User: The target is a bacterial DUF2087 domain-containing protein: MVENFFKEGKLLVIPKKNAKKVQVFQRVANQFEFGKEYTEKEVNQRLREIYEDYALLRRYLVDYQYLERDKFGKIYQKCEQHTKII

The starting binder is: SEERRALAIEFIDAQMVFLDYALGRDGYRPNNLQGKQQARAKAEAALARLARVLSPEERERKRARFQRIMNSSRGAKAREDADGKPSSVLNQ

Modelled complex:
Amino acid sequence: MVENFFKEGKLLVIPKKNAKKVQVFQRVANQFEFGKEYTEKEVNQRLREIYEDYALLRRYLVDYQYLERDKFGKIYQKCEQHTKII
Amino acid sequence: SEERRALAIEFIDAQMVFLDYALGRDGYRPNNLQGKQQARAKAEAALARLARVLSPEERERKRARFQRIMNSSRGAKAREDADGKPSSVLNQ
Repeated sequence: MVENFFKEGKLLVIPKKNAKKVQVFQRVANQFEFGKEYTEKEVNQRLREIYEDYALLRRYLVDYQYLERDKFGKIYQKCEQHTKII
Repeated sequence: SEERRALAIEFIDAQMVFLDYALGRDGYRPNNLQGKQQARAKAEAALARLARVLSPEERERKRARFQRIMNSSRGAKAREDADGKPSSVLNQ
């Protein structure tokens, strides 16, 4: 289960298999609220509580459409594509 | 339902494979056009299966966003940027 990748709220590793990534990133994205705007610092602040390389984790969330970032990189928002369907 | 969730995961997984090609992740090469097209076709088939258990409204929103992702990731980034990003990304 996805809990095997977490210990005490910390993500131990980003899984290599996409089926596991789906579950892990869904859980990480659940910390963000739909309809709320976040700065990059606010996103980083939340992600560093989960994973040491929070910049890598943030990049994954944006690349795989769990978060979206505006053209100028100033505003992040939770994306509905994946998190809403589950 | 567990069936809806399983179909959703299958679709998301297939979509991630396509994005892996588009982004060049983990040995996926963006210039492997055959592999990229096969990944897109697999994601489309998975979406079609998922759509059978979605409401008409959910199905239309999911399909529209899927097409935007596929078009943006096929190297059409400049075209999407030129269009100025219609609000649909933020107003789902």

Reply: Every structure and outcome here comes from prediction rather than measurement.

User: The starting binder is our template. The first design changes M to I at position 16 and I to P at position 69. Binder M16 rests against target N18, K21, V22, Y64 and Y66, and binder I69 against target Q65 and Q81. Rate the pair: helps, hurts, or neutral?

Reply: Hurts, by prediction. No reliable pose emerges. Branched isoleucine may fit poorly where flexible methionine sits, and proline may disrupt helix 3, but their effects cannot be separated.

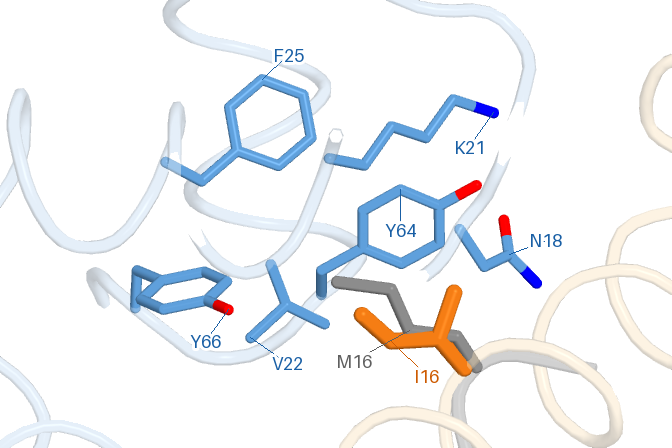
M to I at position 16 near target N18, K21, V22 and Y64, with the old side chain gray, the new orange and target residues blue. Only one of the repeated predictions is pictured each time, with dashes for its possible hydrogen bonds; the discussion ignores those that don't recur across predictions.

User: Binder loop residue R25 touches target Y60 and forms a salt bridge with D63, near the target's positive R59. Weaker or stronger with R to Y at position 25?

Reply: Neither, as modelled. Tyrosine lies against target Y60, D63 and Y64 and hydrogen-bonds to D63, perhaps offsetting the lost salt bridge.

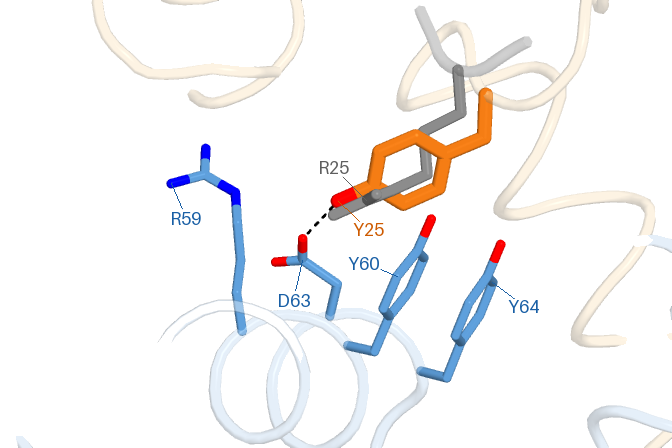
R to Y at position 25, with target R59, Y60, D63 and Y64.

User: In helix 1, binder I12 contacts target V22, H82 and I86. Does I to L at position 12 give a stronger or weaker binder than the template?

Reply: Stronger, by prediction, and this becomes the template. Leucine keeps only target V22, but binder R5 and I9 gain target Q23, and binder D13 gains target N18. Binder R5 and M16 lose target I86 and Y66, respectively. Leucine's shape and helix preference may seat the helix better.

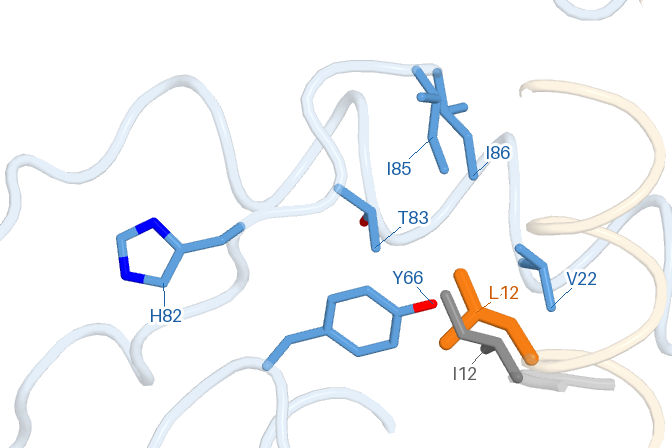
I to L at position 12, with target V22, H82 and I86.

User: Binder E58, in helix 3, has no stable target contact. With E to L at position 58, is binding tightened or loosened?

Reply: Seemingly neither, in the prediction. Leucine only grazes target T83 and I85, probably burying too little surface to matter. Binder R5 loses its hydrogen bond to target Q23.

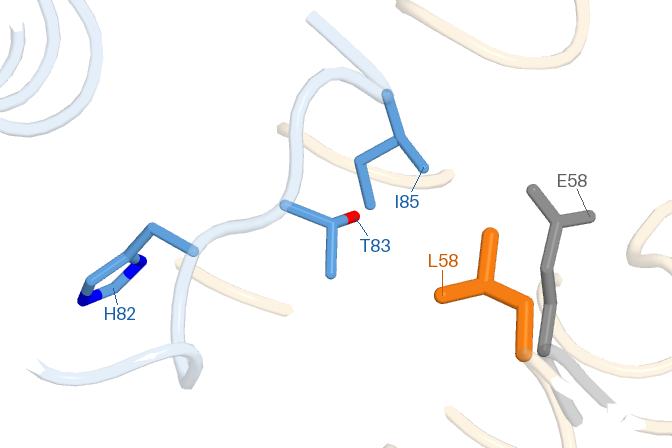
E to L at position 58, with target H82, T83 and I85.

User: Binder V17, in helix 1, brushes target N18. Describe the predicted consequence of V to Y at position 17.

Reply: None. The pose shifts and binder R5 and I9 reach target I86, but tyrosine still only skims target N18, suggesting its ring stays outside the interface.

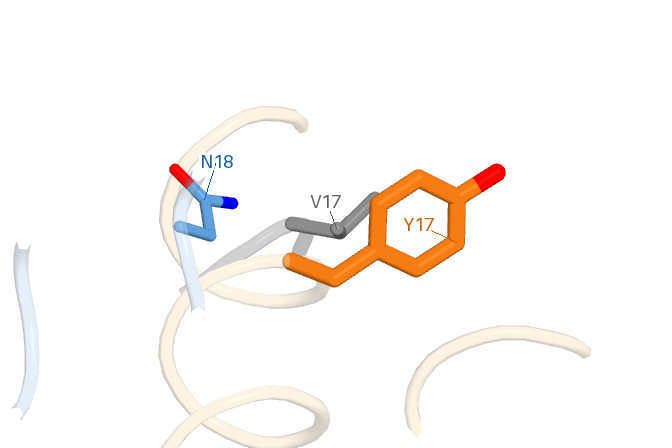
V to Y at position 17, with target N18.

User: Binder D20, in helix 1, hydrogen-bonds to target N18 and Y64 and leans on that tyrosine. Rate D to H at position 20: helps, hurts, or neutral?

Reply: Hurts greatly, by prediction, leaving no dependable pose. The bulkier ring probably cannot reproduce the short carboxylate's hydrogen-bond geometry.

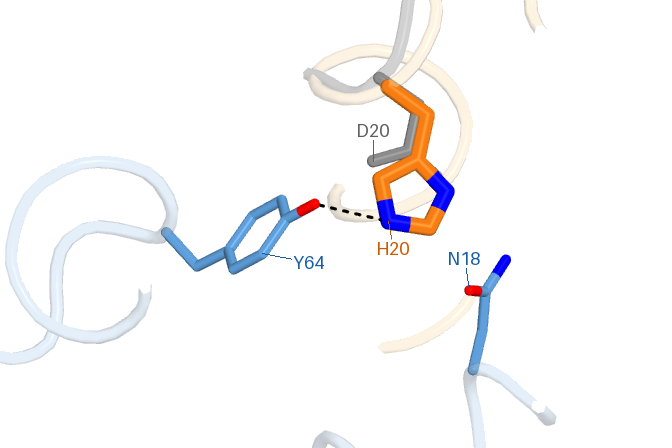
D to H at position 20, with target N18 and Y64.

User: Binder I9, in helix 1, sits against target A19 and Q23. Weaker or stronger with I to F at position 9?

Reply: Weaker, as modelled. Phenylalanine meets target V22 and Q23, leaving A19, and binder R5 loses its hydrogen bond to target Q23. The ring may be too large here.

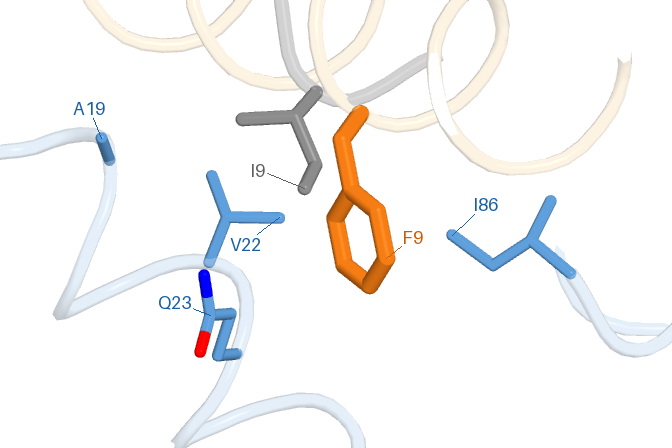
I to F at position 9, with target A19, V22 and Q23.

User: Binder R61, in helix 3, just reaches target E80. Is the design with R to Q at position 61 stronger or weaker than the template?

Reply: Neither; predicted binding is about on par. Glutamine skims target E80 and Q81, and binder N91 gains a hydrogen bond to target Q65. Both side chains seem peripheral in this template.

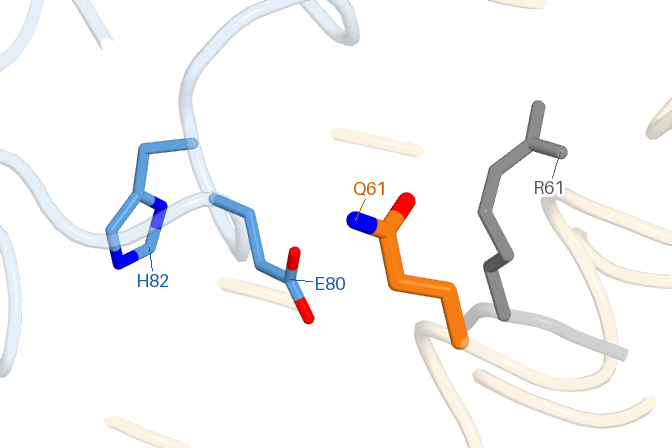
R to Q at position 61, with target E80 and H82.

User: Binder loop residue D26 forms a salt bridge with target K21. Binder R65, in helix 3, forms one with target E68 and touches C79. With D to K at position 26 and R to K at position 65, is binding tightened or loosened?

Reply: Seemingly neither, as computed. Binder K26 has no steady partner, while binder K65 keeps the bridge and hydrogen-bonds to target Q65. In a shifted pose, binder R25 trades its bridge with target D63 for a hydrogen bond to Y60. Gains and losses may cancel.

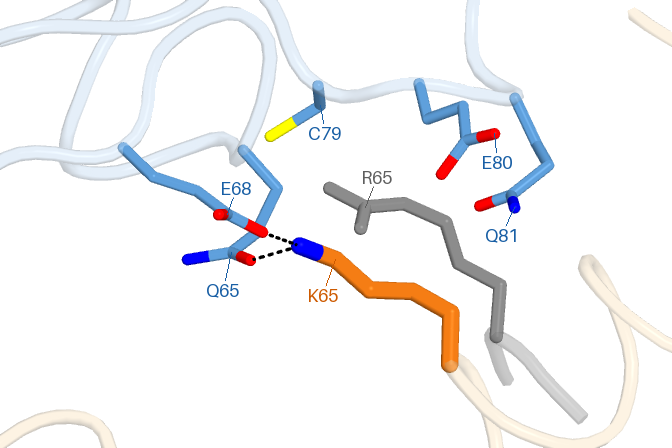
R to K at position 65, with target Q65, E68 and C79.

User: Binder D13, in helix 1, lies against target N18 and A19. What is the predicted consequence of D to A at position 13?

Reply: Improvement. This becomes the template. Alanine keeps target N18, and the pose shifts. Binder R25 gains a hydrogen bond to target Y60, while binder D20 loses its bond to target N18 and binder R65 its bridge to target E68. Small, helix-friendly alanine probably avoids the cost of partly burying a charge.

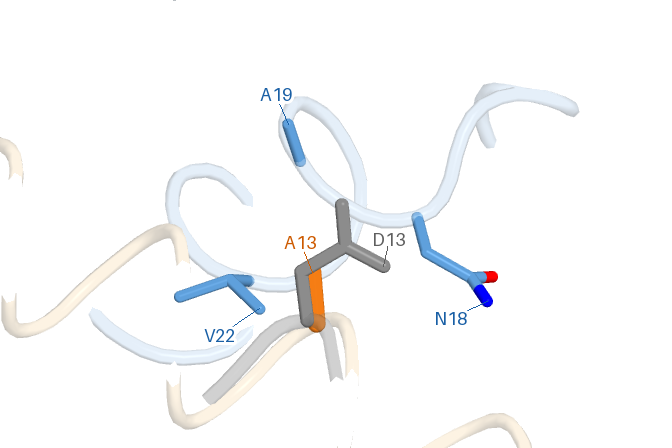
D to A at position 13, with target N18, A19 and V22.

User: Binder K62, in helix 3, lacks a steady partner, and binder loop residue P86 grazes target R69. Rate K to A at position 62 with P to I at position 86: helps, hurts, or neutral?

Reply: Neutral, by prediction. Alanine brushes target I85 and isoleucine makes no lasting contact, so both seem marginal. The pose shifts, bringing binder R61 to target Q81 and binder R65 to the backbone of target Q65.

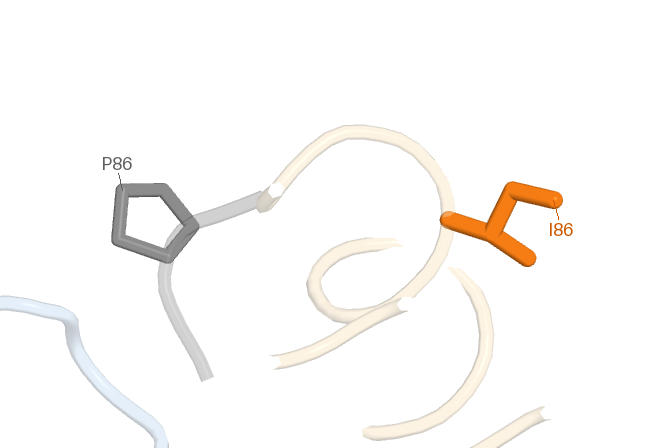
P to I at position 86, with the old binder overlaid on the new pose.

User: Binder A13 touches target N18, and binder loop residue N91 touches target E68. Weaker or stronger with A to R at position 13 and N to G at position 91?

Reply: Much weaker, as modelled. Arginine lies against target A19 and V22, and glycine has no stable contact. The shifted pose restores the bonds from binder D20 and R65 to target N18 and E68, but binder I9 leaves target A19 and binder R25 loses its hydrogen bond to target Y60. Arginine may crowd the helix, though this pair alone cannot assign blame.

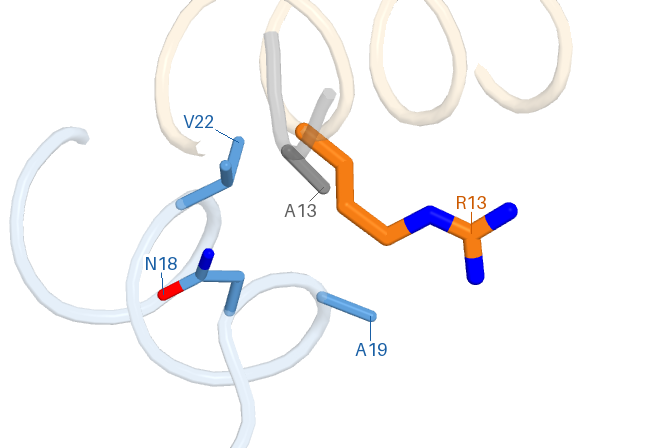
A to R at position 13, with target N18, A19 and V22.

User: Binder loop residue L90 lightly touches target Q65. Does L to D at position 90 give a stronger or weaker binder than the template?

Reply: Neither, by prediction. Aspartate finds no steady partner, suggesting that leucine's glancing contact contributes little.

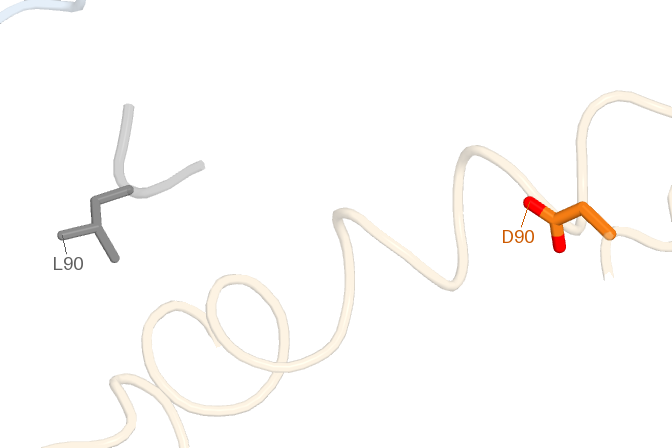
L to D at position 90, with the old binder overlaid on the new pose.

User: Binder loop residue A82 makes no lasting target contact. With A to V at position 82, is binding tightened or loosened?

Reply: Seemingly neither, as computed. Valine also stays unengaged, probably too distant to matter, although binder R65 regains its salt bridge with target E68.

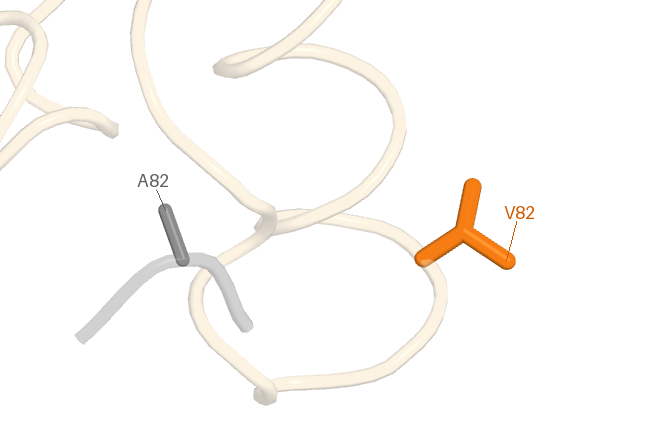
A to V at position 82, with the old binder overlaid on the new pose.

User: Return to binder L90, which skims target Q65. Describe the predicted consequence of L to H at position 90.

Reply: None. The pose shifts, but histidine, like aspartate, holds no stable contact. The position appears tolerant.

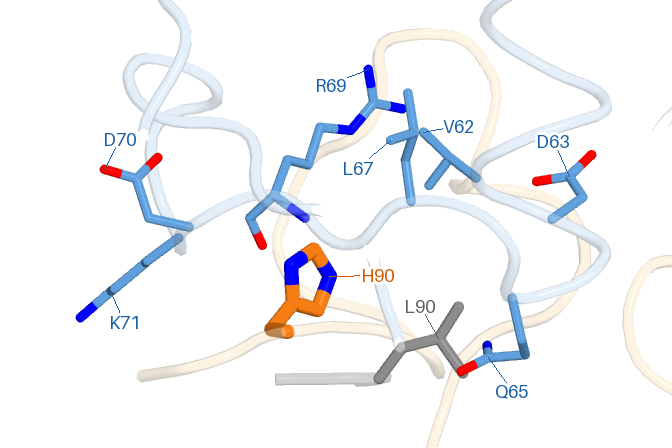
L to H at position 90, with target D63, Q65 and R69.

User: Binder N91 rests on target E68. Rate N to G at position 91 alone: helps, hurts, or neutral?

Reply: Neutral, by prediction, although glycine gives up that contact. This points to arginine at binder position 13 as the likely cause of the earlier pair's large decline.

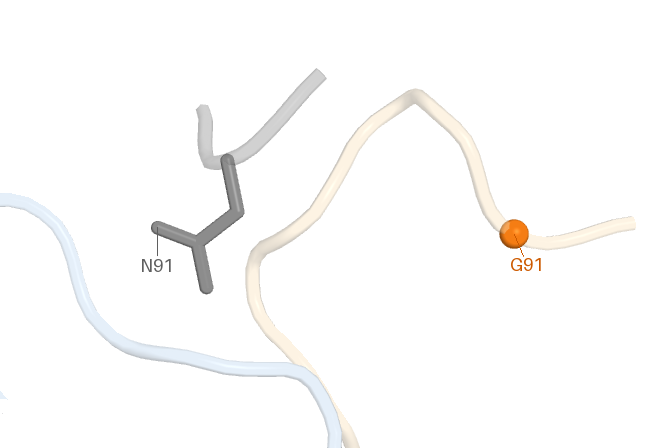
N to G at position 91, with the old binder overlaid on the new pose.

User: Binder loop residue S88 has no consistent target partner. Weaker or stronger with S to Q at position 88?

Reply: Neither, as modelled. Glutamine finds no partner either, so its extra reach apparently adds nothing.

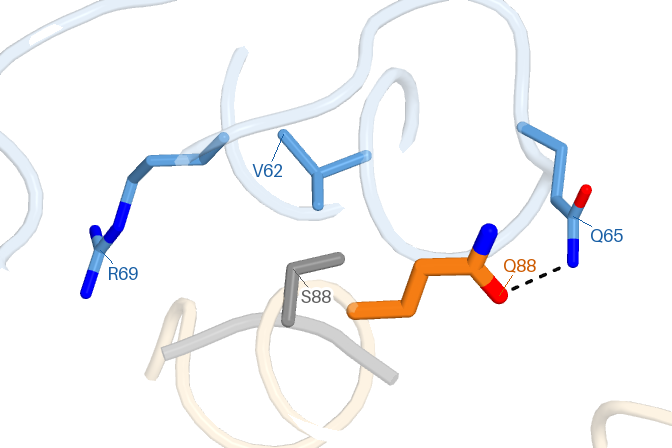
S to Q at position 88, with target V62, Q65 and R69.

User: Binder R4, in helix 1, has no steady contact. Binder R25 hydrogen-bonds to target Y60 and pairs with D63, close to R59. Is the design with R to E at position 4 and R to K at position 25 stronger or weaker than the template?

Reply: Stronger, by prediction, and it becomes the template. Glutamate hydrogen-bonds to and rests on target H82 and forms a salt bridge with K84. Lysine keeps the bridge to target D63, still near R59, and touches Y64. As the pose shifts, binder R5 gains target I85 and binder A8 gains target H82. The acid plausibly secures the target's tail, but neither replacement is tested alone.

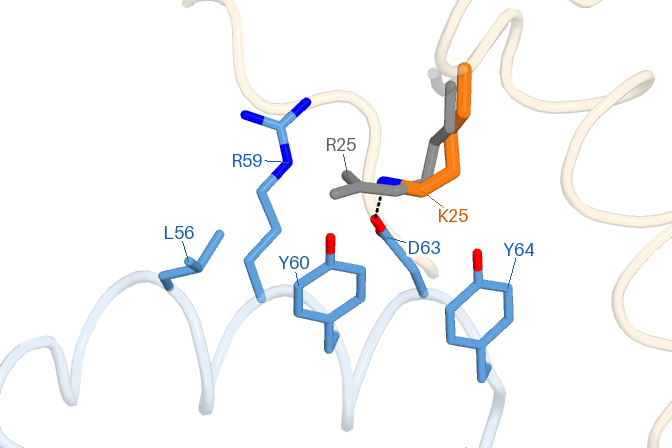
R to K at position 25, with target R59, Y60, D63 and Y64.

User: Binder K25 pairs with target D63, touches Y64 and sits near R59. With K to E at position 25, is binding tightened or loosened?

Reply: Loosened, by the look of the prediction. Glutamate forms a salt bridge with target R59 but lies near negative D63. The pose shifts, and binder E4 loses target H82 and K84, although binder L12 gains H82. Repulsion from target D63 may unsettle the wider interface.

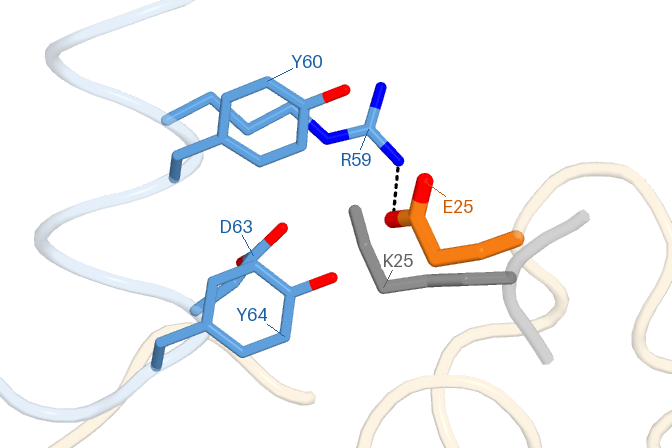
K to E at position 25, with target R59, Y60, D63 and Y64.

User: Which design is best overall?

Reply: The one carrying R to E at position 4, I to L at position 12, D to A at position 13 and R to K at position 25. It is predicted to bind far better than the start, with a confidently modelled interface: SEEERALAIEFLAAQMVFLDYALGKDGYRPNNLQGKQQARAKAEAALARLARVLSPEERERKRARFQRIMNSSRGAKAREDADGKPSSVLNQ

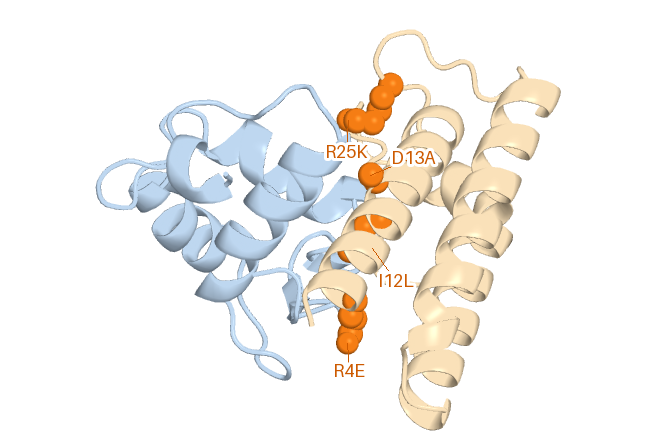
The final complex, with the target pale blue, the binder pale orange and side chains that differ from the start as orange spheres.

User: What does this target want from a binder?

Reply: The predictions favor a closely fitting nonpolar face on helix 1: binder I9 against target A19 and Q23, leucine at position 12 against target V22, and small alanine at position 13 beside target N18. They favor keeping binder D20 hydrogen-bonded to target Y64. Binder M16 spans target N18, K21, V22, F25 and Y64, while binder R65 and I69 hold target Q65 from helix 3, though none of these three is tested alone.

At the edges, they favor an acid at binder position 4, facing target H82 and K84, together with lysine at position 25, facing target D63. Tyrosine does as well as arginine at 25, so a positive charge there seems optional.

They disfavor phenylalanine at binder position 9, a charged side chain at 13, histidine at 20, glutamate at 25, and isoleucine at 16 combined with proline at 69. The replacements tried in the binder's loop from 82 to 91 bring no predicted gain.